# Reading a nanobody interface on an XRE family regulator

The target is an XRE family transcriptional regulator, or possibly one domain of it. The binder, a nanobody, faces a mostly helical site.

Target sequence: MLRQQFSEILLQQKIERGYTYKYISEESGIPLTTVRYALNGGGNVGINVFDKLFDFFEISVNFDVGKGAYFLT

Starting nanobody: QVQLQESGGGLVQPGGSLRLSCAASGTLADMLLLGWYRQAPGKERELVASISRSLRTTYAESVEGRFTISRDNVKNTLYLQMNSLKPEDTAMYYCRDFVSESWGQGTQVTVSS

This is the structural model for those sequences.
Amino acid sequence: MLRQQFSEILLQQKIERGYTYKYISEESGIPLTTVRYALNGGGNVGINVFDKLFDFFEISVNFDVGKGAYFLT
Amino acid sequence: QVQLQESGGGLVQPGGSLRLSCAASGTLADMLLLGWYRQAPGKERELVASISRSLRTTYAESVEGRFTISRDNVKNTLYLQMNSLKPEDTAMYYCRDFVSESWGQGTQVTVSS
Repeated sequence: MLRQQFSEILLQQKIERGYTYKYISEESGIPLTTVRYALNGGGNVGINVFDKLFDFFEISVNFDVGKGAYFLT
Repeated sequence: QVQLQESGGGLVQPGGSLRLSCAASGTLADMLLLGWYRQAPGKERELVASISRSLRTTYAESVEGRFTISRDNVKNTLYLQMNSLKPEDTAMYYCRDFVSESWGQGTQVTVSS
């Protein structure tokens, strides 16, 4: 669920910016197949890969804990 | 391989409305990111709108406020509602599944007085 939402955000950002998978791979240093896998919602991509991709895209991830009961820092 | 088929295009007067539909061979609700592109004669295809599985939408500046992208899981159909149409919206419209990178065959929209 959360991984798929990360993939949705990153793929939509790629599309909006007009980037290729190759460009993202070359500039982030992440292997091309891993970039494709992460953005397309595939498999068991490690959280460290998503962290690098969010850094590359300069995207901040914020969580809203609507009930306030589960805030873990 | 995802197969896509657009429909709903036609000839319409300026200020009019059209609703485009896109049917897919797979389950649209499972597709991570879907969108609409358009291509006018002699121009490159341009992104018009996108919608994620979580219903996060984007729009080109030229259509924002006039077009609405949506998904209907019951009818298994992607839509583009186009209001306040202008002659500049005249183009062949294509739907796309961004994961499979599939294109539809397109549906023509012509806005002319």

The site includes polar Gln4, Ser7, Gln12 and Asn40, charged Glu8, Glu16 and Arg36, and hydrophobic Leu11 and Ile15. Numbering is sequential along each chain and follows no antibody scheme. All structures and binding effects here are model predictions, not experimental findings.

Every mutation is in the nanobody. Each mutant is compared with the parent, the best design so far, which stays in place unless beaten.

## 1. L32M + I51Y

Leu32 in CDR1 packs against target Ser7, Glu8 and Asn40, while Ile51 in CDR2 only grazes target Gln12. Does L32M + I51Y make the nanobody stick better?

No, predicted binding is far worse, and no reliable pose emerges. Flexible methionine may fit less snugly, or bulky tyrosine may disturb CDR2.

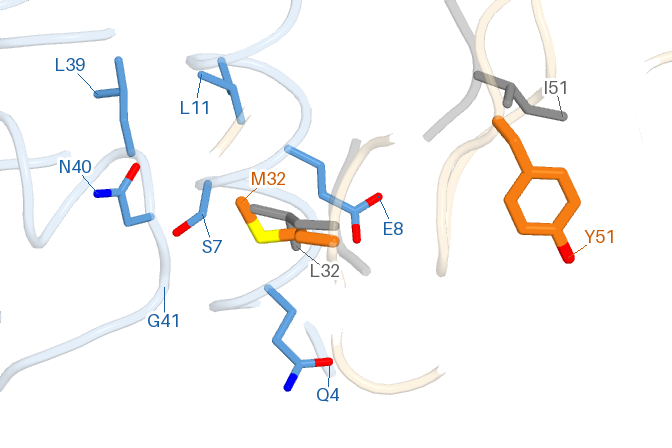
L32M + I51Y near target Ser7, Glu8 and Asn40, with old side chains gray, new ones orange and target residues blue. These views use one predicted model apiece and draw its polar contacts as dashes; the text follows the consensus of the predictions, so the two can differ.

## 2. S50R + R56N

In CDR2, Ser50 and Arg56 both hydrogen-bond to target Gln12, and Arg56 also packs against it. Is S50R + R56N a stronger binder, a weaker one, or unchanged?

Weaker, by prediction. Arg50 forms a salt bridge with target Glu16, but Asn56 makes no lasting contact, and the nanobody's Leu47 and Thr58 lose their packing. The new charge pair apparently cannot repay the loosened hold on Gln12.

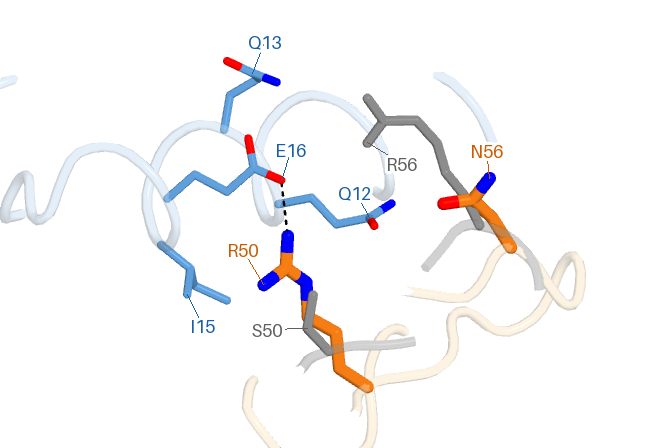
S50R + R56N near target Gln12, Ile15 and Glu16.

## 3. L32F + V99I

Leu32 and CDR3's Val99 both rest against target Asn40. Compared with the parent, does L32F + V99I have improved binding?

No, predicted binding declines. Phe32 additionally reaches target Leu11 and Gly41, and Ile99 stays on Asn40, but the nanobody's Glu101 loses its salt bridge to target Arg36. The added bulk may displace CDR3.

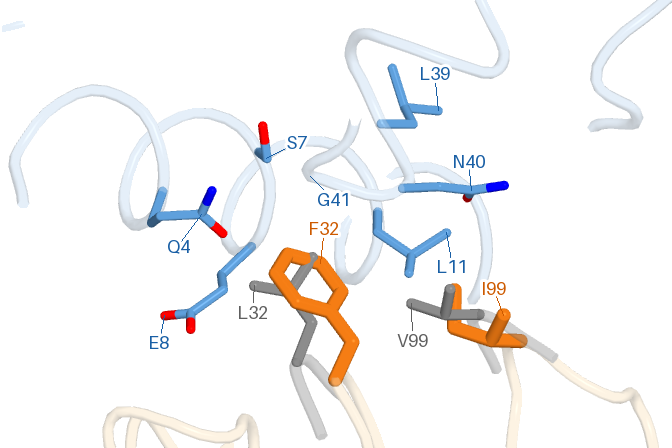
L32F + V99I near target Leu11, Asn40 and Gly41.

## 4. S54V + R56E

Ser54 in CDR2 hydrogen-bonds to target Glu8 through side chain and backbone, and Arg56 does likewise with target Gln12. Does S54V + R56E help the nanobody hold on?

No, it makes predicted binding much worse, with no dependable pose. Valine lacks serine's hydroxyl, and glutamate may be repelled by the site's acidic residues.

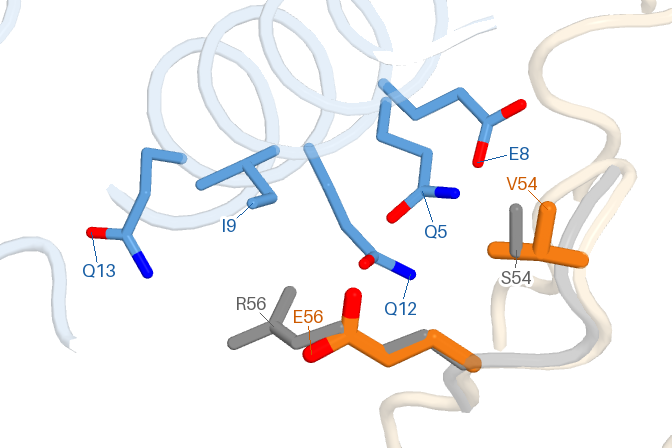
S54V + R56E laid onto the parent's pose, near target Glu8 and Gln12.

## 5. S52R + T58H

In CDR2, Ser52 hydrogen-bonds to target Glu8, and Thr58 lies against target Gln12 and Glu16. Where does S52R + T58H belong: stronger, weaker or no change?

Much weaker in the prediction, and the placement is uncertain. Arginine complements glutamate in charge but may be too long for a serine's space; histidine could also contribute.

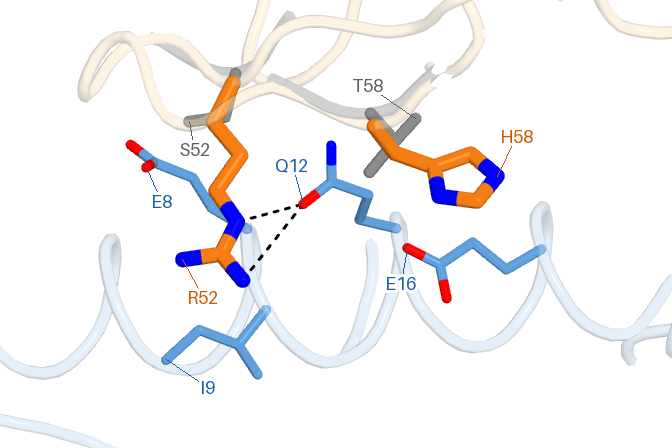
S52R + T58H near target Glu8, Gln12 and Glu16.

## 6. L32H + R56S

Leu32 sits against target Ser7, Glu8 and Asn40, and Arg56 holds target Gln12. Does L32H + R56S improve on the parent?

No, computed binding falls steeply, leaving no trustworthy pose. Histidine makes a hydrophobic position polar, and serine may be too short to replace arginine's contacts.

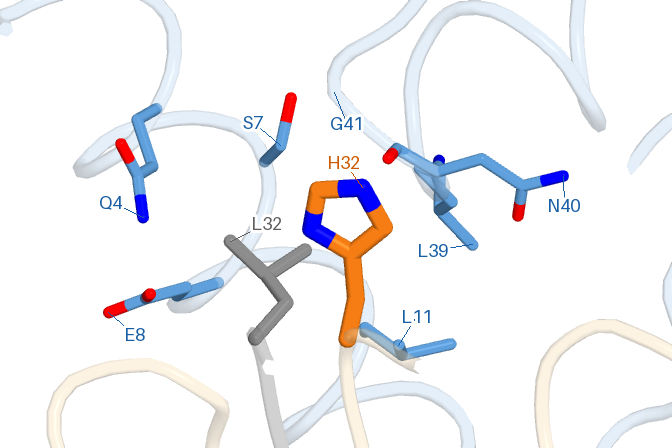
L32H near target Ser7, Glu8 and Asn40.

## 7. L32F + R56P + V99L

Leu32 and Val99 share target Asn40, while Arg56 has a backbone hydrogen bond with target Gln12. Does L32F + R56P + V99L make the nanobody stick better?

No, predicted binding is far worse, and the model settles on no pose. Proline lacks an amide hydrogen and restricts the backbone, which may distort CDR2. Crowding near Asn40 is also possible.

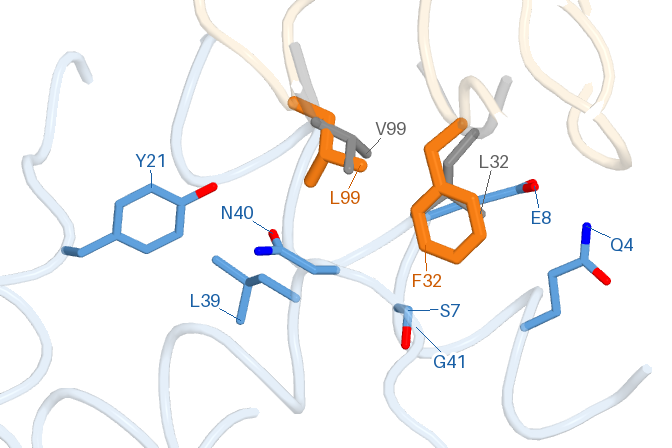
L32F + V99L near target Tyr21, Leu39 and Asn40.

## 8. F98V

Phe98 in CDR3 packs against target Ile15. Would you sort F98V as stronger, weaker or unchanged?

Stronger, by prediction, and it becomes the parent. Val98 touches both Leu11 and Ile15 on the target. The nanobody's Leu47 gains packing on target Glu16, and its Thr58 gains a hydrogen bond there. The compact hydrophobic side chain probably lets the surfaces settle closer.

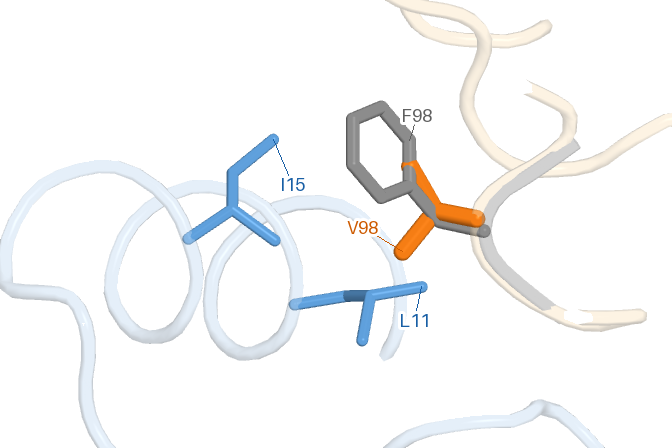
F98V near target Leu11 and Ile15.

## 9. L32F + R56E + V99Y

The parent now carries F98V, with Leu32 and Val99 still at target Asn40 and Arg56 at target Gln12. Is binding improved in L32F + R56E + V99Y?

No, predicted binding drops sharply, without a credible pose. The aromatic rings may crowd Asn40, and the charge reversal may suit this acidic site poorly.

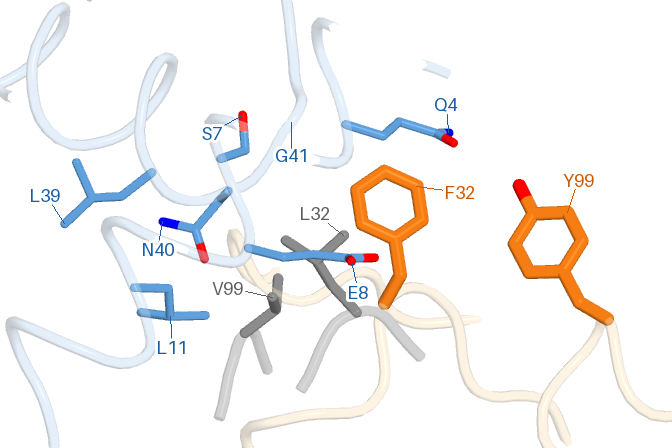
L32F + V99Y near target Leu39, Asn40 and Gly41.

## 10. S50G + R53K + S54N

Ser50 hydrogen-bonds to target Gln12 and Ser54 to target Glu8. Between them, Arg53 hydrogen-bonds to target Gln4 and now forms a salt bridge with Glu8. Does S50G + R53K + S54N tighten binding?

No, predicted binding is much worse, and no reliable pose is found. Lysine preserves the charge, so losing both serine hydroxyls is the likelier cause.

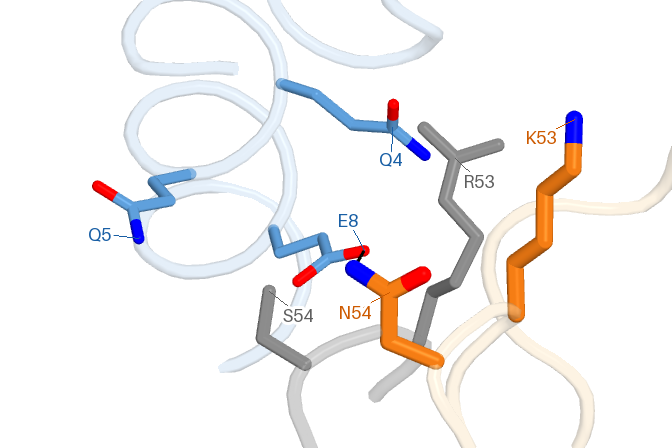
R53K + S54N near target Gln4, Gln5 and Glu8.

## 11. R53Y + S54A

Arg53 and Ser54 both engage target Glu8, and Arg53 also reaches target Gln4. Is R53Y + S54A stronger, weaker or the same?

Far weaker, as modelled. Tyr53 only brushes Gln4 and Glu8, and Ala54 scarcely meets Glu8. The nanobody's Leu32 shifts, and its Arg96 approaches the like-charged target Lys14. Stripping Glu8 of its polar partners probably unseats the interface.

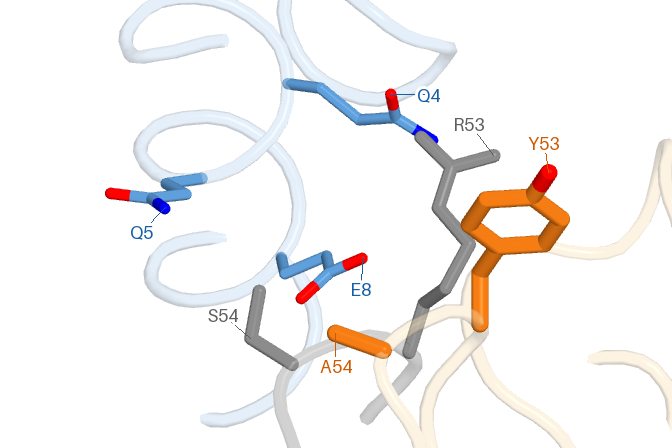
R53Y + S54A near target Gln4 and Glu8.

## 12. L33F + R56I

Leu33 in CDR1 packs against target Leu11, Gln12 and Ile15, and Arg56 also holds Gln12. Does L33F + R56I bind better than the parent?

No, predicted binding declines greatly, and the pose is unresolved. Phenylalanine may overfill leucine's space, while isoleucine's side chain cannot hydrogen-bond.

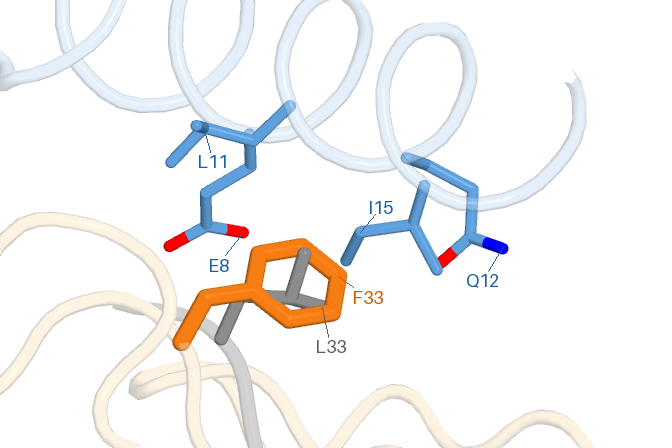
L33F near target Leu11, Gln12 and Ile15.

## 13. L33M

Leu33 spans the target's hydrophobic Leu11 and Ile15, along with Gln12. Does L33M on its own make the nanobody stick better?

No, predicted binding is far worse. Met33 keeps Leu11 and Gln12 but trades Ile15 for target Glu8. Despite some new contacts nearby, Arg53 loses its hydrogen bond to target Gln4, and Arg56 its backbone bond with Gln12. Leucine's branched shape seems to matter beyond its hydrophobicity.

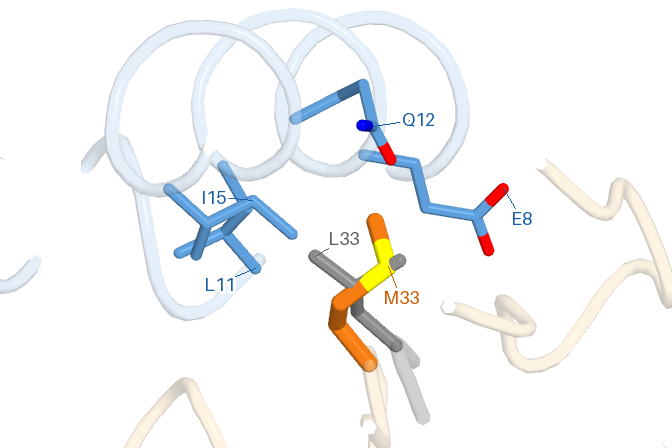
L33M near target Glu8, Leu11, Gln12 and Ile15.

## 14. S50G + I51S + R56Y

Ser50 and Arg56 hydrogen-bond to target Gln12, which Ile51 only skims. Which bin fits S50G + I51S + R56Y: stronger, weaker or no change?

Much weaker, by prediction. Tyr56 retains packing and the backbone bond, but the side-chain hydrogen bonds from positions 50 and 56 disappear, and Ser51 makes no stable contact. New packing by the nanobody's Leu55 on target Gln5 and Ile9 apparently cannot compensate.

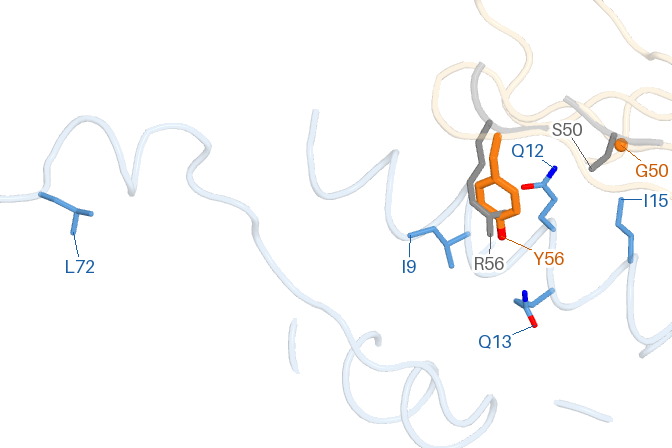
S50G + R56Y near target Ile9, Gln12 and Ile15.

## 15. I51A + S54D

Ile51 makes only glancing contact with target Gln12, whereas Ser54 hydrogen-bonds to target Glu8. Is I51A + S54D an improvement on the parent?

No, computed binding is far poorer, with no dependable pose. Aspartate would likely repel Glu8, and alanine may leave CDR2 less well supported.

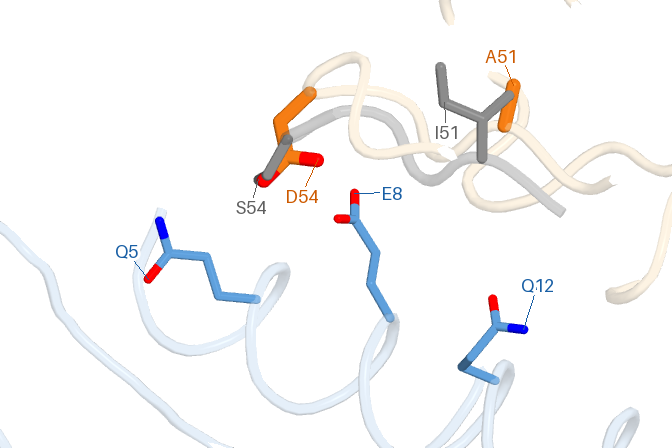
I51A + S54D near target Glu8 and Gln12.

## 16. I51Q

Ile51 hardly meets target Gln12. Does I51Q alone strengthen the nanobody's hold?

No, it makes predicted binding worse. Gln51 is just as marginal at the interface, so the contacts do not explain the loss. Isoleucine may support the loop from within.

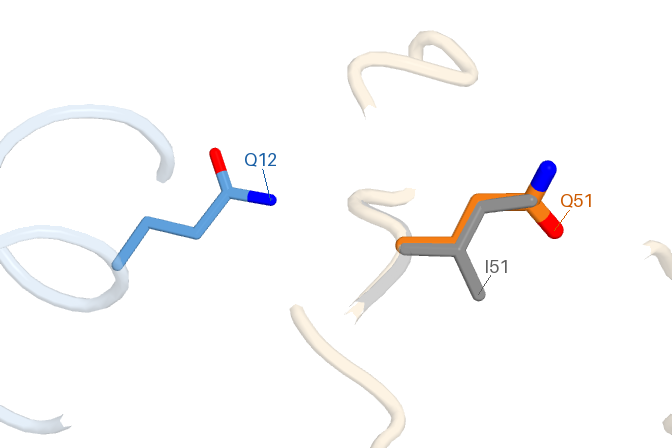
I51Q near target Gln12.

## 17. S52L + R56Q + V99T

Ser52 hydrogen-bonds to target Glu8, Arg56 holds target Gln12, and Val99 rests on target Asn40. Is S52L + R56Q + V99T stronger, weaker or unchanged?

Far weaker in the prediction, and no convincing pose appears. Leucine puts hydrophobic bulk where a hydroxyl serves Glu8, a plausible cause, though the other mutations may share the blame.

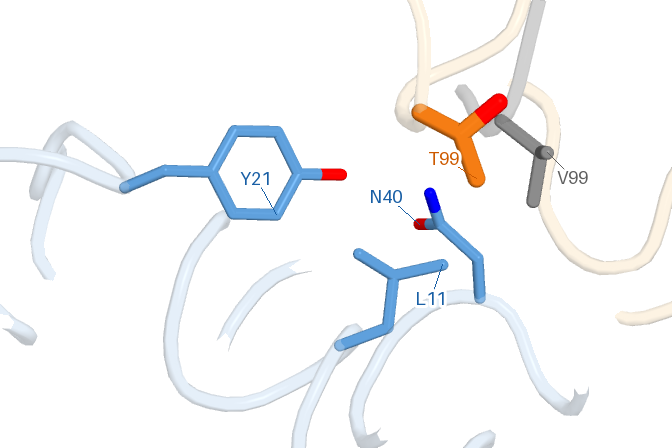
V99T near target Leu11, Tyr21 and Asn40.

## 18. S52T + R53K + T58Q

Ser52 and Arg53 engage target Glu8, Arg53 also bonds to target Gln4, and Thr58 hydrogen-bonds to target Glu16. Compared with the parent, does S52T + R53K + T58Q bind better?

Yes, predicted binding improves, and all three mutations carry forward. Thr52 keeps the Glu8 hydrogen bond and adds packing on target Gln12, where Gln58 now also packs. Lys53 rests against Gln4 without the salt bridge. Closer packing around Gln12 may outweigh the lost polar bonds, but no single mutation can take the credit.

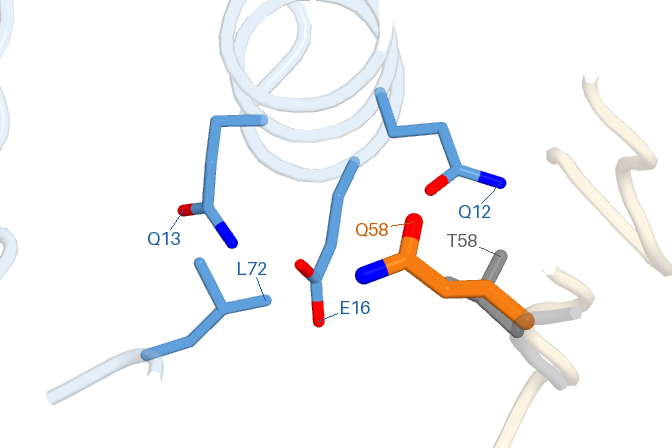
T58Q near target Gln12, Gln13 and Glu16.

## 19. R56H + T57D

In the new parent, Arg56 retains packing and a backbone hydrogen bond with target Gln12, which Thr57 only grazes. Does R56H + T57D make the nanobody stick better?

Yes, it improves predicted binding, and both mutations are kept. His56 adds a side-chain hydrogen bond to Gln12 alongside the backbone bond, while Asp57 remains peripheral. Lys53 gains a hydrogen bond to target Gln4, and Leu32 gains packing on target Ser7. Histidine's ring may position a bonding nitrogen well, although its effect is not separated from aspartate's.

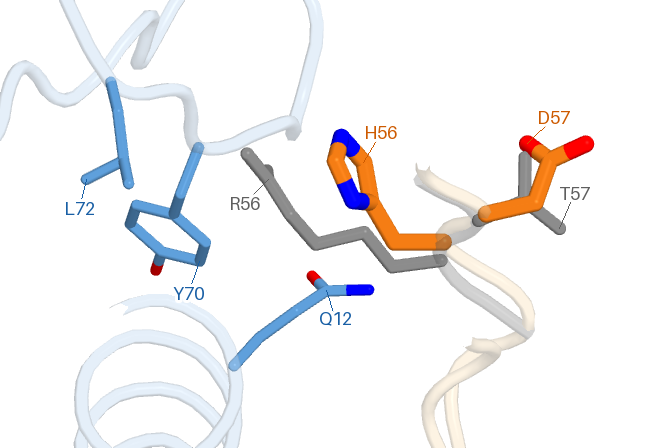
R56H + T57D near target Gln12, Tyr70 and Leu72.

## What this target wants from a binder

The best design combines S52T + R53K + R56H + T57D + T58Q + F98V. It is predicted to bind far better than the starting nanobody, with a confidently modelled interface.

Final nanobody: QVQLQESGGGLVQPGGSLRLSCAASGTLADMLLLGWYRQAPGKERELVASITKSLHDQYAESVEGRFTISRDNVKNTLYLQMNSLKPEDTAMYYCRDVVSESWGQGTQVTVSS

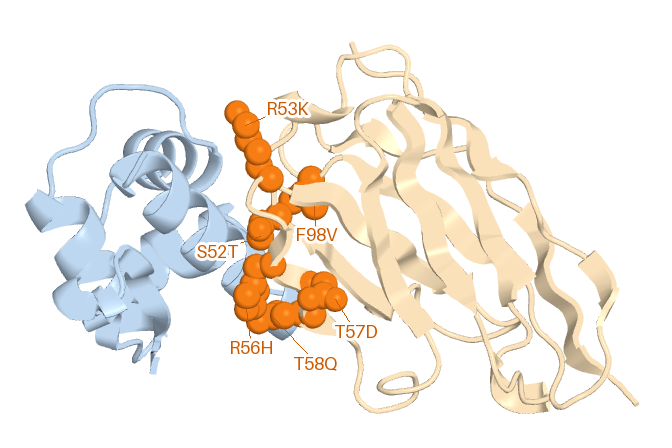
The final complex, with the target pale blue, the nanobody pale orange and side chains that differ from the start as orange spheres.

The predictions favor a polar CDR2 wrapped around target Glu8 and Gln12. Small hydroxyl side chains, the nanobody's Thr52 and Ser54, serve Glu8. Its Ser50 and His56 hydrogen-bond to Gln12, with Gln58 packed alongside, and its Lys53 reaches target Gln4.

For target Leu11 and Ile15, they favor branched aliphatic side chains: the nanobody's Leu33 and Val98, backed by framework Leu47. Its Leu32 and Val99 cover target Asn40, its Glu101 pairs with target Arg36, and its Ile51 is worth keeping despite minimal contact.

They disfavor phenylalanine at nanobody position 98, methionine at 33 and glutamine at 51, each compared in isolation. Combined mutations give less certain warnings against bulk at 32, 52 and 99, acidic residues at 54 and 56, and loss of the hydroxyls facing Glu8 and Gln12.